# Nanobody swaps against a bacterial SAM-dependent methyltransferase

The starting design was a 122-residue nanobody (VHH) that sat with its CDR2 loop against a patch of strands and adjoining loops on a bacterial SAM-dependent methyltransferase. All structures and outcomes described here were computed, not measured in a laboratory.

Target sequence: MTRKPVSAGKSSFDLIDFTVFVNALDLSGPIVLLDMACGAGSYAIEIARQLRESGRVVALDLWEAGIDKLRLRAGSLGLDNIEAAVCDVSRKMPLDDGSVDICLMATVLHDLVEDGTDRETLEEMVRVLKPAGRLAVVEFKKMPGPPGPPEKVRLSAEELNGLLEPFGFVSRNTVALGTATYLSIFQRGQGQQPHLRP

Starting nanobody: QVQLVESGGGSAQPGGSLRLSCAVSGSTSNIVSGGWFRQAPGKQRELVARIPRPLLIGNYADSVKGRFTISRDNGWNTVYLQSNSLKPEDSAVYYCNVVERSSETGELEDYWGQGTQVTVSS

The two are predicted to dock like this:
């Protein structure tokens, strides 16, 4: 138990234009989406509403109270396509290999880099992501001032590309989600294998 | 059609353990979740634990949380219930369940085993 939930009780969802987000993400067809470190599930709820019967959201967070809030809210909204579980995503995730179409990391990756758990987390993400799967990363623009973490720990889109390239990801789209946030979408190359460890 | 056969029931002392197994035969590709239910005499069948695809861990009824563990193999050939710290109130017939999404209609369909008795002495 050496790791803690990142930004427990906080959500970047209030800082994004969700219409821009969902249009860029392209949720057409049968989709299993993983919300890594989902918090109280603001992204999970709204994505599940977009997917409806055609897809599912798996929402993982170490924060048990956040998962409880997510389950309660999903129930009150009549959403039956969210599967929430308490999980430290920086460790082995309780998911089948190659079972997820889209992984979402919403304002989580900068904390994993700061904590030194990014490689382990990304290796697990590669394991669960389908060979043709996509990674969606929401992060704070590299700029001074609130909202968000200190500028020096933020990840620019270029830094993000460099971090993900060794795992076989190619950036396909980067869009602003608001004044402080952006979304980058990465496509996984079909030739990459799970043996990326040194 | 999937078919379900439970095993591993029997008698236990309070504080004891039993491991229930559910053999799943037939095509498993359309299974969206599996679970264990139980029914005591004169009571309604109640959920004990469920495990949805693609998760390898499950959700539990409050009455068994921390004592029971549901699990499955990657191919959905077997669904397990490890039942620890058994209490007399856990005595019931335990039923395996899987839920499939029909490739023909898109509707969810439940399949059930015949049940296996668990009896915990008082």
């Amino acid at each position: 138990m050496t790791r803690k939930p990142v930004s427990a009780g906080k959500s970047s969802f209030d800082l994004i234009d969700f219409t821009v987000f969902v249009n860029a993400l392209d949720l057409s067809g049968p989709i299993v989406l993983l919300d890594m470190a989902c918090g109280a599930g603001s992204y999970a709820i709204e994505i599940a509403r977009q997917l409806r019967e055609s897809g599912r959201v798996v929402a993982l967070d170490l924060w048990e109270a956040g998962i409880d809030k997510l389950r309660l809210r999903a129930g009150s909204l009549g959403l039956d396509n969210i599967e929430a579980a308490v999980c430290d995503v920086s460790r082995k995730m309780p998911l089948d290999d190659g079972s997820v179409d889209i992984c979402l990391m919403a304002t989580v990756l900068h904390d994993l880099v700061e904590d030194g758990t990014d490689r382990e987390t990304l290796e697990e993400m590669v394991r669960v992501l389908k060979p043709a799967g996509r990674l969606a990363v929401v992060e704070f623009k590299k700029m001074p001032g609130p909202p968000g973490p200190p500028e020096k720990v933020r990840l620019s889109a270029e830094e993000l590309n460099g971090l993900l390239e060794p795992f076989g990801f190619v950036s396909r789209n980067t869009v602003a989600l608001g004044t402080a946030t952006y979304l980058s979408i990465f496509q996984r190359g079909q030739g990459q294998q799970p043996h990326l460890r040194p | 059609q999937v078919q379900l056969v439970e095993s591993g029931g029997g008698s236990a002392q309070p504080g004891g353990s039993l491991r229930l197994s559910c053999a799943v035969s037939g095509s498993t590709s359309n299974i969206v979740s599996g679970g264990w239910f139980r029914q005591a005499p004169g009571k309604q069948r109640e959920l004990v634990a469920r495990i949805p695809r693609p998760l390898l861990i499950g959700n539990y009824a409050d009455s068994v949380k921390g004592r029971f563990t549901i699990s499955r193999d990657n191919g959905w050939n077997t669904v397990y219930l490890q039942s620890n710290s058994l209490k007399p109130e856990d005595s019931a017939v335990y039923y395996c369940n899987v839920v499939e999404r029909s490739s023909e209609t898109g509707e969810l369909e439940d399949y059930w085993g015949q049940g296996t008795q668990v009896t915990v002495s008082s």

Numbering is sequential along each chain and follows no antibody scheme. The binder's Pro54, Leu55, Leu56 and Ile57 covered a nonpolar surface formed by target Val58, on a strand, and Pro94 and Leu95, in a loop. Binder Arg50 and Arg72 formed salt bridges with target Glu83 and Asp96, respectively. In CDR3, binder Arg101 lay near the like charge of target Arg56.

Each variant was made from and compared with the reference, the best design up to that point. All swaps were in the binder.

## L55T/I57A

The double CDR2 swap L55T/I57A was predicted to be severely damaging. Binder Leu55 had rested on target Val58 and Leu95, and Ile57 on target Pro94, but the variant could not be placed reliably. Both swaps removed nonpolar bulk, which probably left this surface poorly covered, though their effects could not be separated.

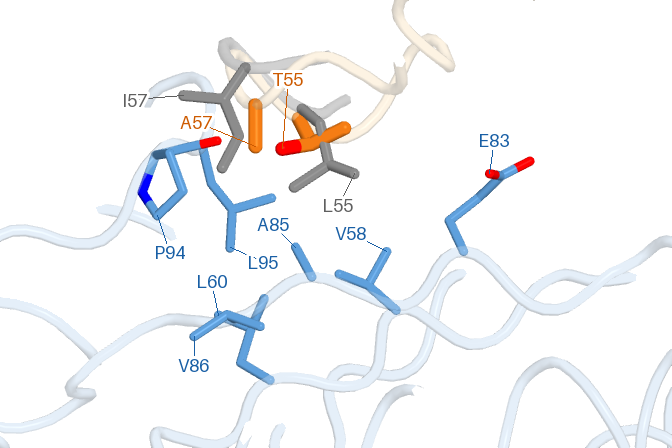
L55T/I57A laid onto the reference pose near target Val58, Pro94 and Leu95, with old side chains gray, new ones orange and target residues blue. The close-ups each come from a single predicted structure, whose polar contacts are dashed; the description keeps to bonds found in a majority of the models.

## R50L

R50L, in CDR2, gave a poorer predicted binder. Arg50 had paired with Glu83 on a target strand, and with leucine no dependable pose emerged. Leucine cannot complement a carboxylate, so the missing salt bridge was a plausible cause.

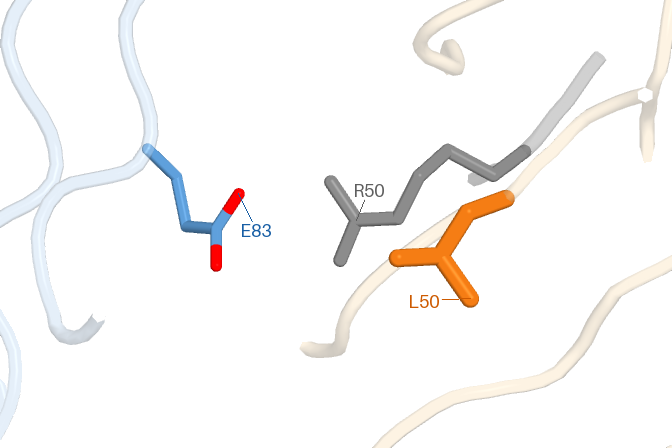
R50L beside target Glu83.

## P52R

With P52R in CDR2, the modelled interface deteriorated sharply. Pro52 had lain against target Glu83, whereas the variant's placement was uncertain. Arginine might seem a natural partner for that acid, but proline's compact ring and restricted backbone may have mattered more than charge.

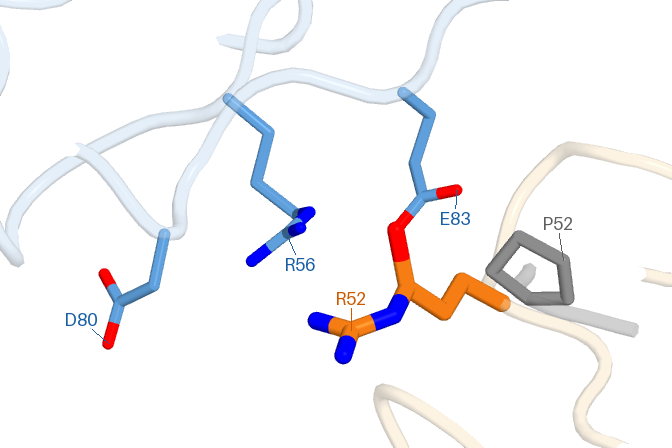
P52R with target Arg56, Asp80 and Glu83.

## I57R

I57R was predicted to be highly damaging. Binder Ile57 had touched the ring of target Pro94, and the variant had no well-defined binding arrangement. A long, charged side chain was probably a poor substitute at this small hydrophobic contact.

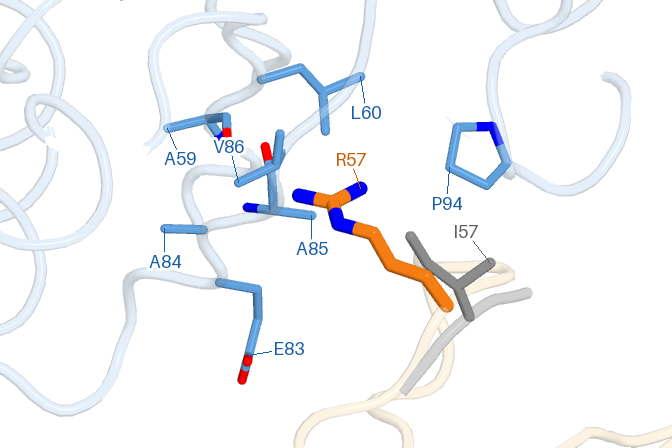
I57R overlaid on the reference pose, near target Ala85 and Pro94.

## L56Q

The modelled interface improved with L56Q in CDR2. Like leucine, binder Gln56 made a backbone-to-backbone hydrogen bond with target Pro94 and lay against Pro94 and Leu95. It also added a hydrogen bond to target Asp96. Glutamine can pack through its methylene groups while offering a polar tip, which may explain the gain. This variant became the reference.

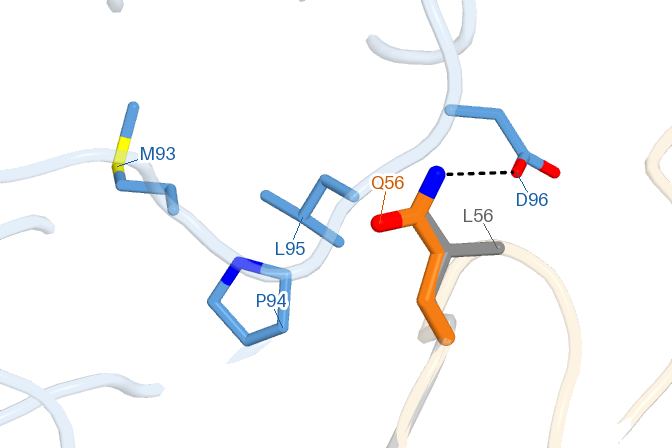
L56Q alongside target Pro94, Leu95 and Asp96.

## P52I

P52I produced a much poorer predicted binder. Ile52 kept proline's contact with target Glu83 and also reached target Arg56. Elsewhere, however, binder Arg50 lost its salt bridge to Glu83, and binder Arg101 lost a hydrogen bond to the backbone of target Glu53. The branched side chain may have shifted the nanobody, gaining local packing at the expense of polar contacts.

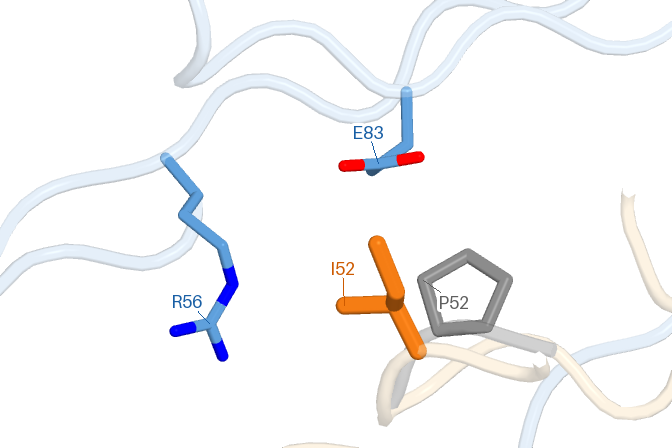
P52I with target Arg56 and Glu83.

## L55Y

L55Y was predicted to be strongly damaging. Binder Leu55 had fitted against target Val58 and Leu95, while the tyrosine variant found no convincing pose. Its rigid ring and hydroxyl probably matched this aliphatic surface poorly.

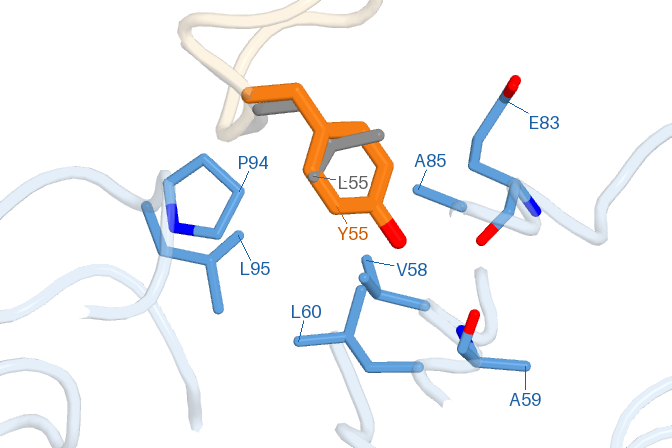
L55Y superimposed on the reference pose, with target Val58 and Leu95.

## L55I

Under L55I, the modelled interface deteriorated greatly. Leucine's contacts with target Val58 and Leu95 again gave way to an unresolved placement. Isoleucine matches leucine in size and is similarly hydrophobic, but branches nearer the backbone, suggesting that this position depended on leucine's particular shape.

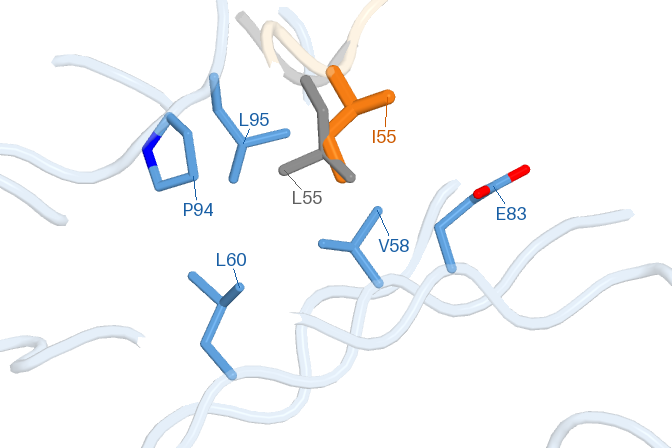
L55I near target Val58, Leu60 and Leu95.

## N59G

N59G, in CDR2, made a far poorer predicted binder. Asn59 had hydrogen-bonded to target Arg71, and the variant could not be positioned with any certainty. Glycine removes the side-chain amide and frees the backbone, so either the lost bond or a looser CDR2 could have been responsible.

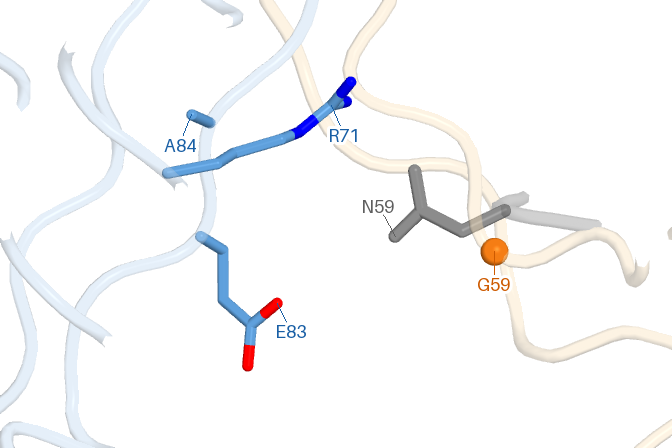
N59G laid onto the reference pose, with target Arg71, Glu83 and Ala84.

## P54M

The CDR2 swap P54M was predicted to be advantageous. In the reference, Pro54 had contacted target Val32, Val58, Leu95 and Ser99 and shared a backbone hydrogen bond with target Asp96. Met54 kept the valines and the serine, but exchanged Leu95 and Asp96 for packing and a backbone hydrogen bond with target Glu83.

The change spread to its neighbors. Binder Arg53 and Leu55 also gained backbone hydrogen bonds to Glu83, and the binder's own Val32, in CDR1, met target Arg56. Binder Arg50 lost its bridge to Glu83, Gln56 its contact with target Leu95, and Arg101 its bond to target Glu53.

Methionine supplies a flexible hydrophobic side chain and the backbone NH that proline lacks. Together these probably let CDR2 settle against the target strand well enough to outweigh the losses. The reference now carried P54M/L56Q.

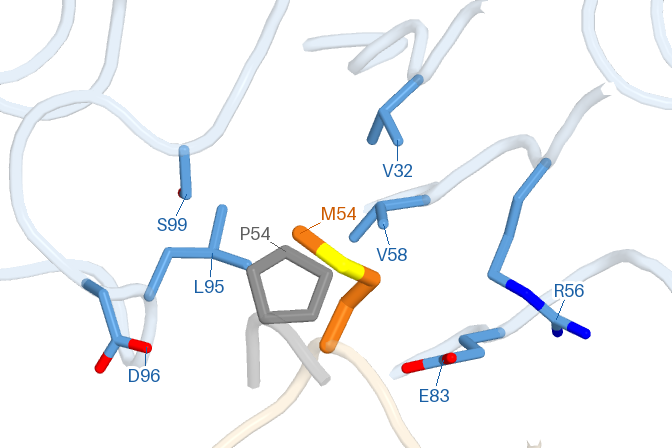
P54M among target Val32, Val58, Glu83 and Ser99.

## P52Y

P52Y caused the modelled interface to deteriorate severely. Binder Pro52 had still leaned on target Glu83, and tyrosine left no trustworthy pose. As with arginine and isoleucine, extra bulk or the loss of proline's constraint may have distorted the loop.

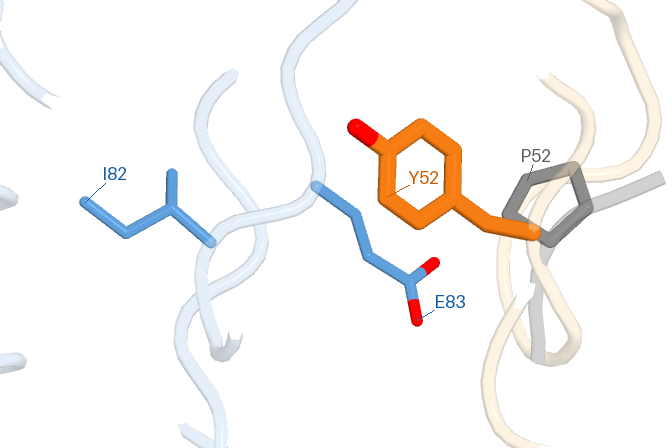
P52Y next to target Ile82 and Glu83.

## M54S/L55G

M54S/L55G was a much poorer predicted binder. Between them, binder Met54 and Leu55 had covered target Val32, Val58, Glu83, Ala84, Leu95 and Ser99, and the variant had no clear seat on the target. Stripping away both large nonpolar side chains likely emptied the center of the interface, although neither swap was tested alone.

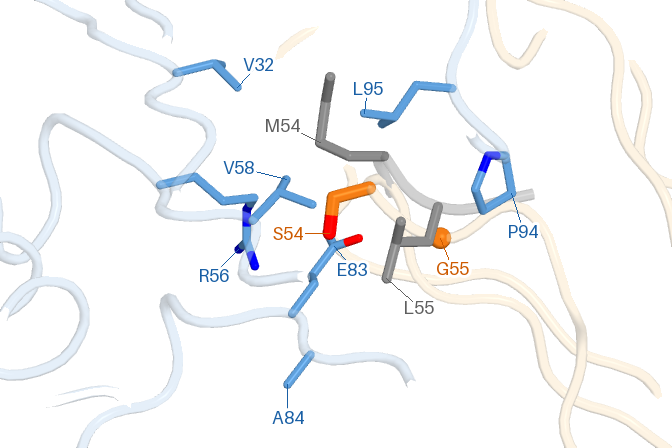
M54S/L55G overlaid on the reference pose, with target Val32, Val58, Glu83 and Leu95.

## L55F/I57P

L55F/I57P was predicted to be very damaging. Binder Leu55 had touched target Val58, Glu83, Ala84 and Leu95, with Ile57 on target Pro94, but the variant's contacts could not be established. Phenylalanine may have been too broad, proline may have bent the backbone, or both.

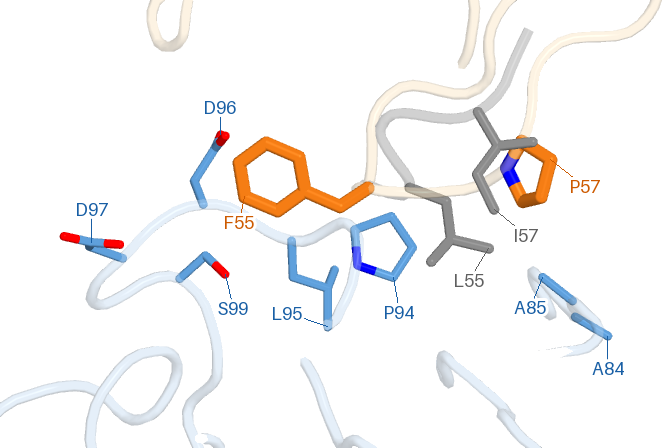
L55F/I57P placed on the reference pose, near target Ala84, Pro94 and Leu95.

## I57L

I57L was predicted to be tolerated, with essentially no change. Binder Leu57 met target Pro94 as isoleucine had, while binder Leu55 lost its contact with target Ala84. Position 57 thus seemed less sensitive to branching than position 55. The swap was not carried forward.

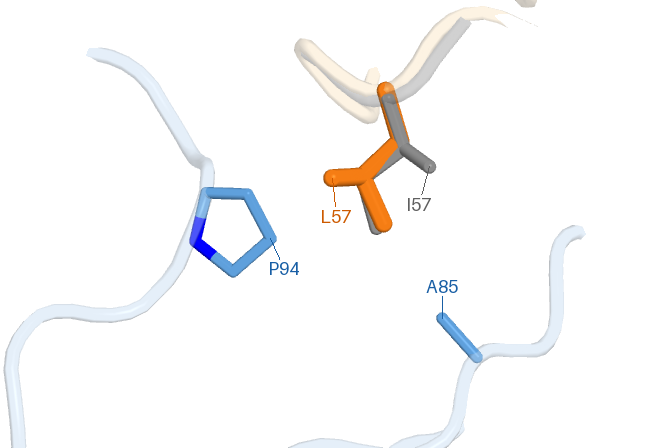
I57L beside target Ala85 and Pro94.

## R53T/L55G

The modelled interface deteriorated steeply with R53T/L55G. Both CDR2 residues had made backbone hydrogen bonds to target Glu83, and the variant lacked a reliable pose. Backbone bonds can survive a side-chain change, but glycine could not replace leucine's packing against target Val58 and Leu95. That loss was a likely contributor, while the effect of R53T remained unknown.

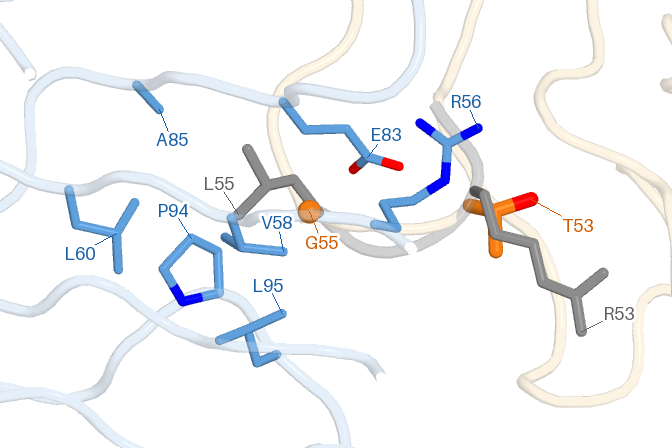
R53T/L55G superimposed on the reference pose, with target Arg56, Val58, Glu83 and Leu95.

## Q56L/N59D

Q56L/N59D was a better predicted binder. The restored Leu56 kept the backbone bond and packing with target Pro94, gave up glutamine's hydrogen bond to target Asp96, and lay against both Leu95 and Asp96. Gln56 had lost touch with Leu95 when Met54 arrived, so leucine may have suited the rearranged loop better.

Binder Asn59 had no persistent target contact by this stage, and neither did Asp59, so the contacts did not explain any effect there. Neither swap could be credited alone, and both entered the reference.

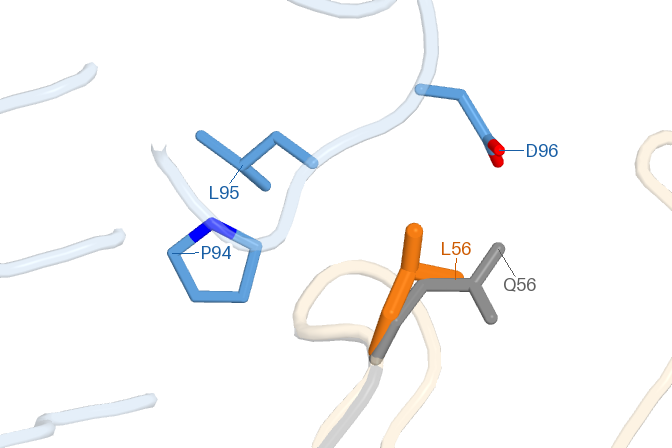
The Q56L swap with target Pro94, Leu95 and Asp96.

## G106D/L108G

The CDR3 pair G106D/L108G was predicted to be damaging. Binder Gly106 had only grazed target Glu53, and Asp106 brought a negative charge close to that acid. Binder Leu108 had rested against target Asp80, whereas Gly108 made no lasting contact. Repulsion, lost packing or both could account for the result.

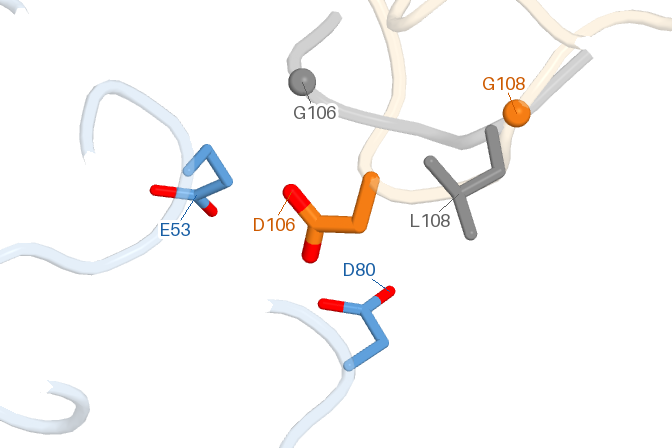
G106D/L108G with target Glu53 and Asp80.

## The final design: P54M/N59D

The best design overall was the reference produced by Q56L/N59D. With position 56 back to leucine, it differed from the start only by P54M/N59D, yet it was a far better predicted binder with a well-defined modelled interface.

Final nanobody: QVQLVESGGGSAQPGGSLRLSCAVSGSTSNIVSGGWFRQAPGKQRELVARIPRMLLIGDYADSVKGRFTISRDNGWNTVYLQSNSLKPEDSAVYYCNVVERSSETGELEDYWGQGTQVTVSS

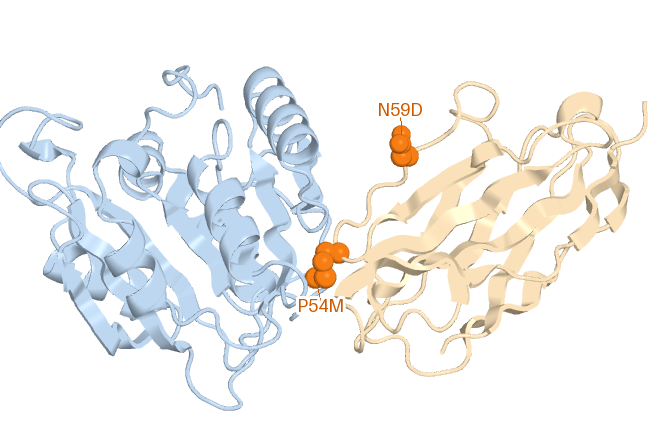
The whole final complex, with the target pale blue, the binder pale orange and the side chains changed by P54M/N59D as orange spheres.

## What this target wants from a binder

The predictions favored a CDR2 loop that covered target Val32, Val58, Pro94 and Leu95 with nonpolar side chains while making backbone hydrogen bonds to target Glu83 and Pro94. On the binder, that meant a compact proline at 52, a flexible methionine at 54, specifically leucine at 55, and isoleucine or leucine at 57. Position 56 appeared to depend on its surroundings: glutamine was preferred alongside Pro54, while leucine, introduced together with Asp59, was preferred alongside Met54.

Around this core, the final model paired binder Arg72, in the framework, with target Asp96, and binder Arg101 with target Asp80, which binder Leu108 also touched. Binder Arg50 seemed useful in the starting pose, although its salt bridge disappeared with P54M.

The predictions disfavored bulkier residues at binder position 52, aromatic or beta-branched ones at 55, arginine at 57 and glycine at 59. They also went against paired swaps that shrank the hydrophobic core, and against adding an acid near target Glu53 while removing the side chain of binder Leu108.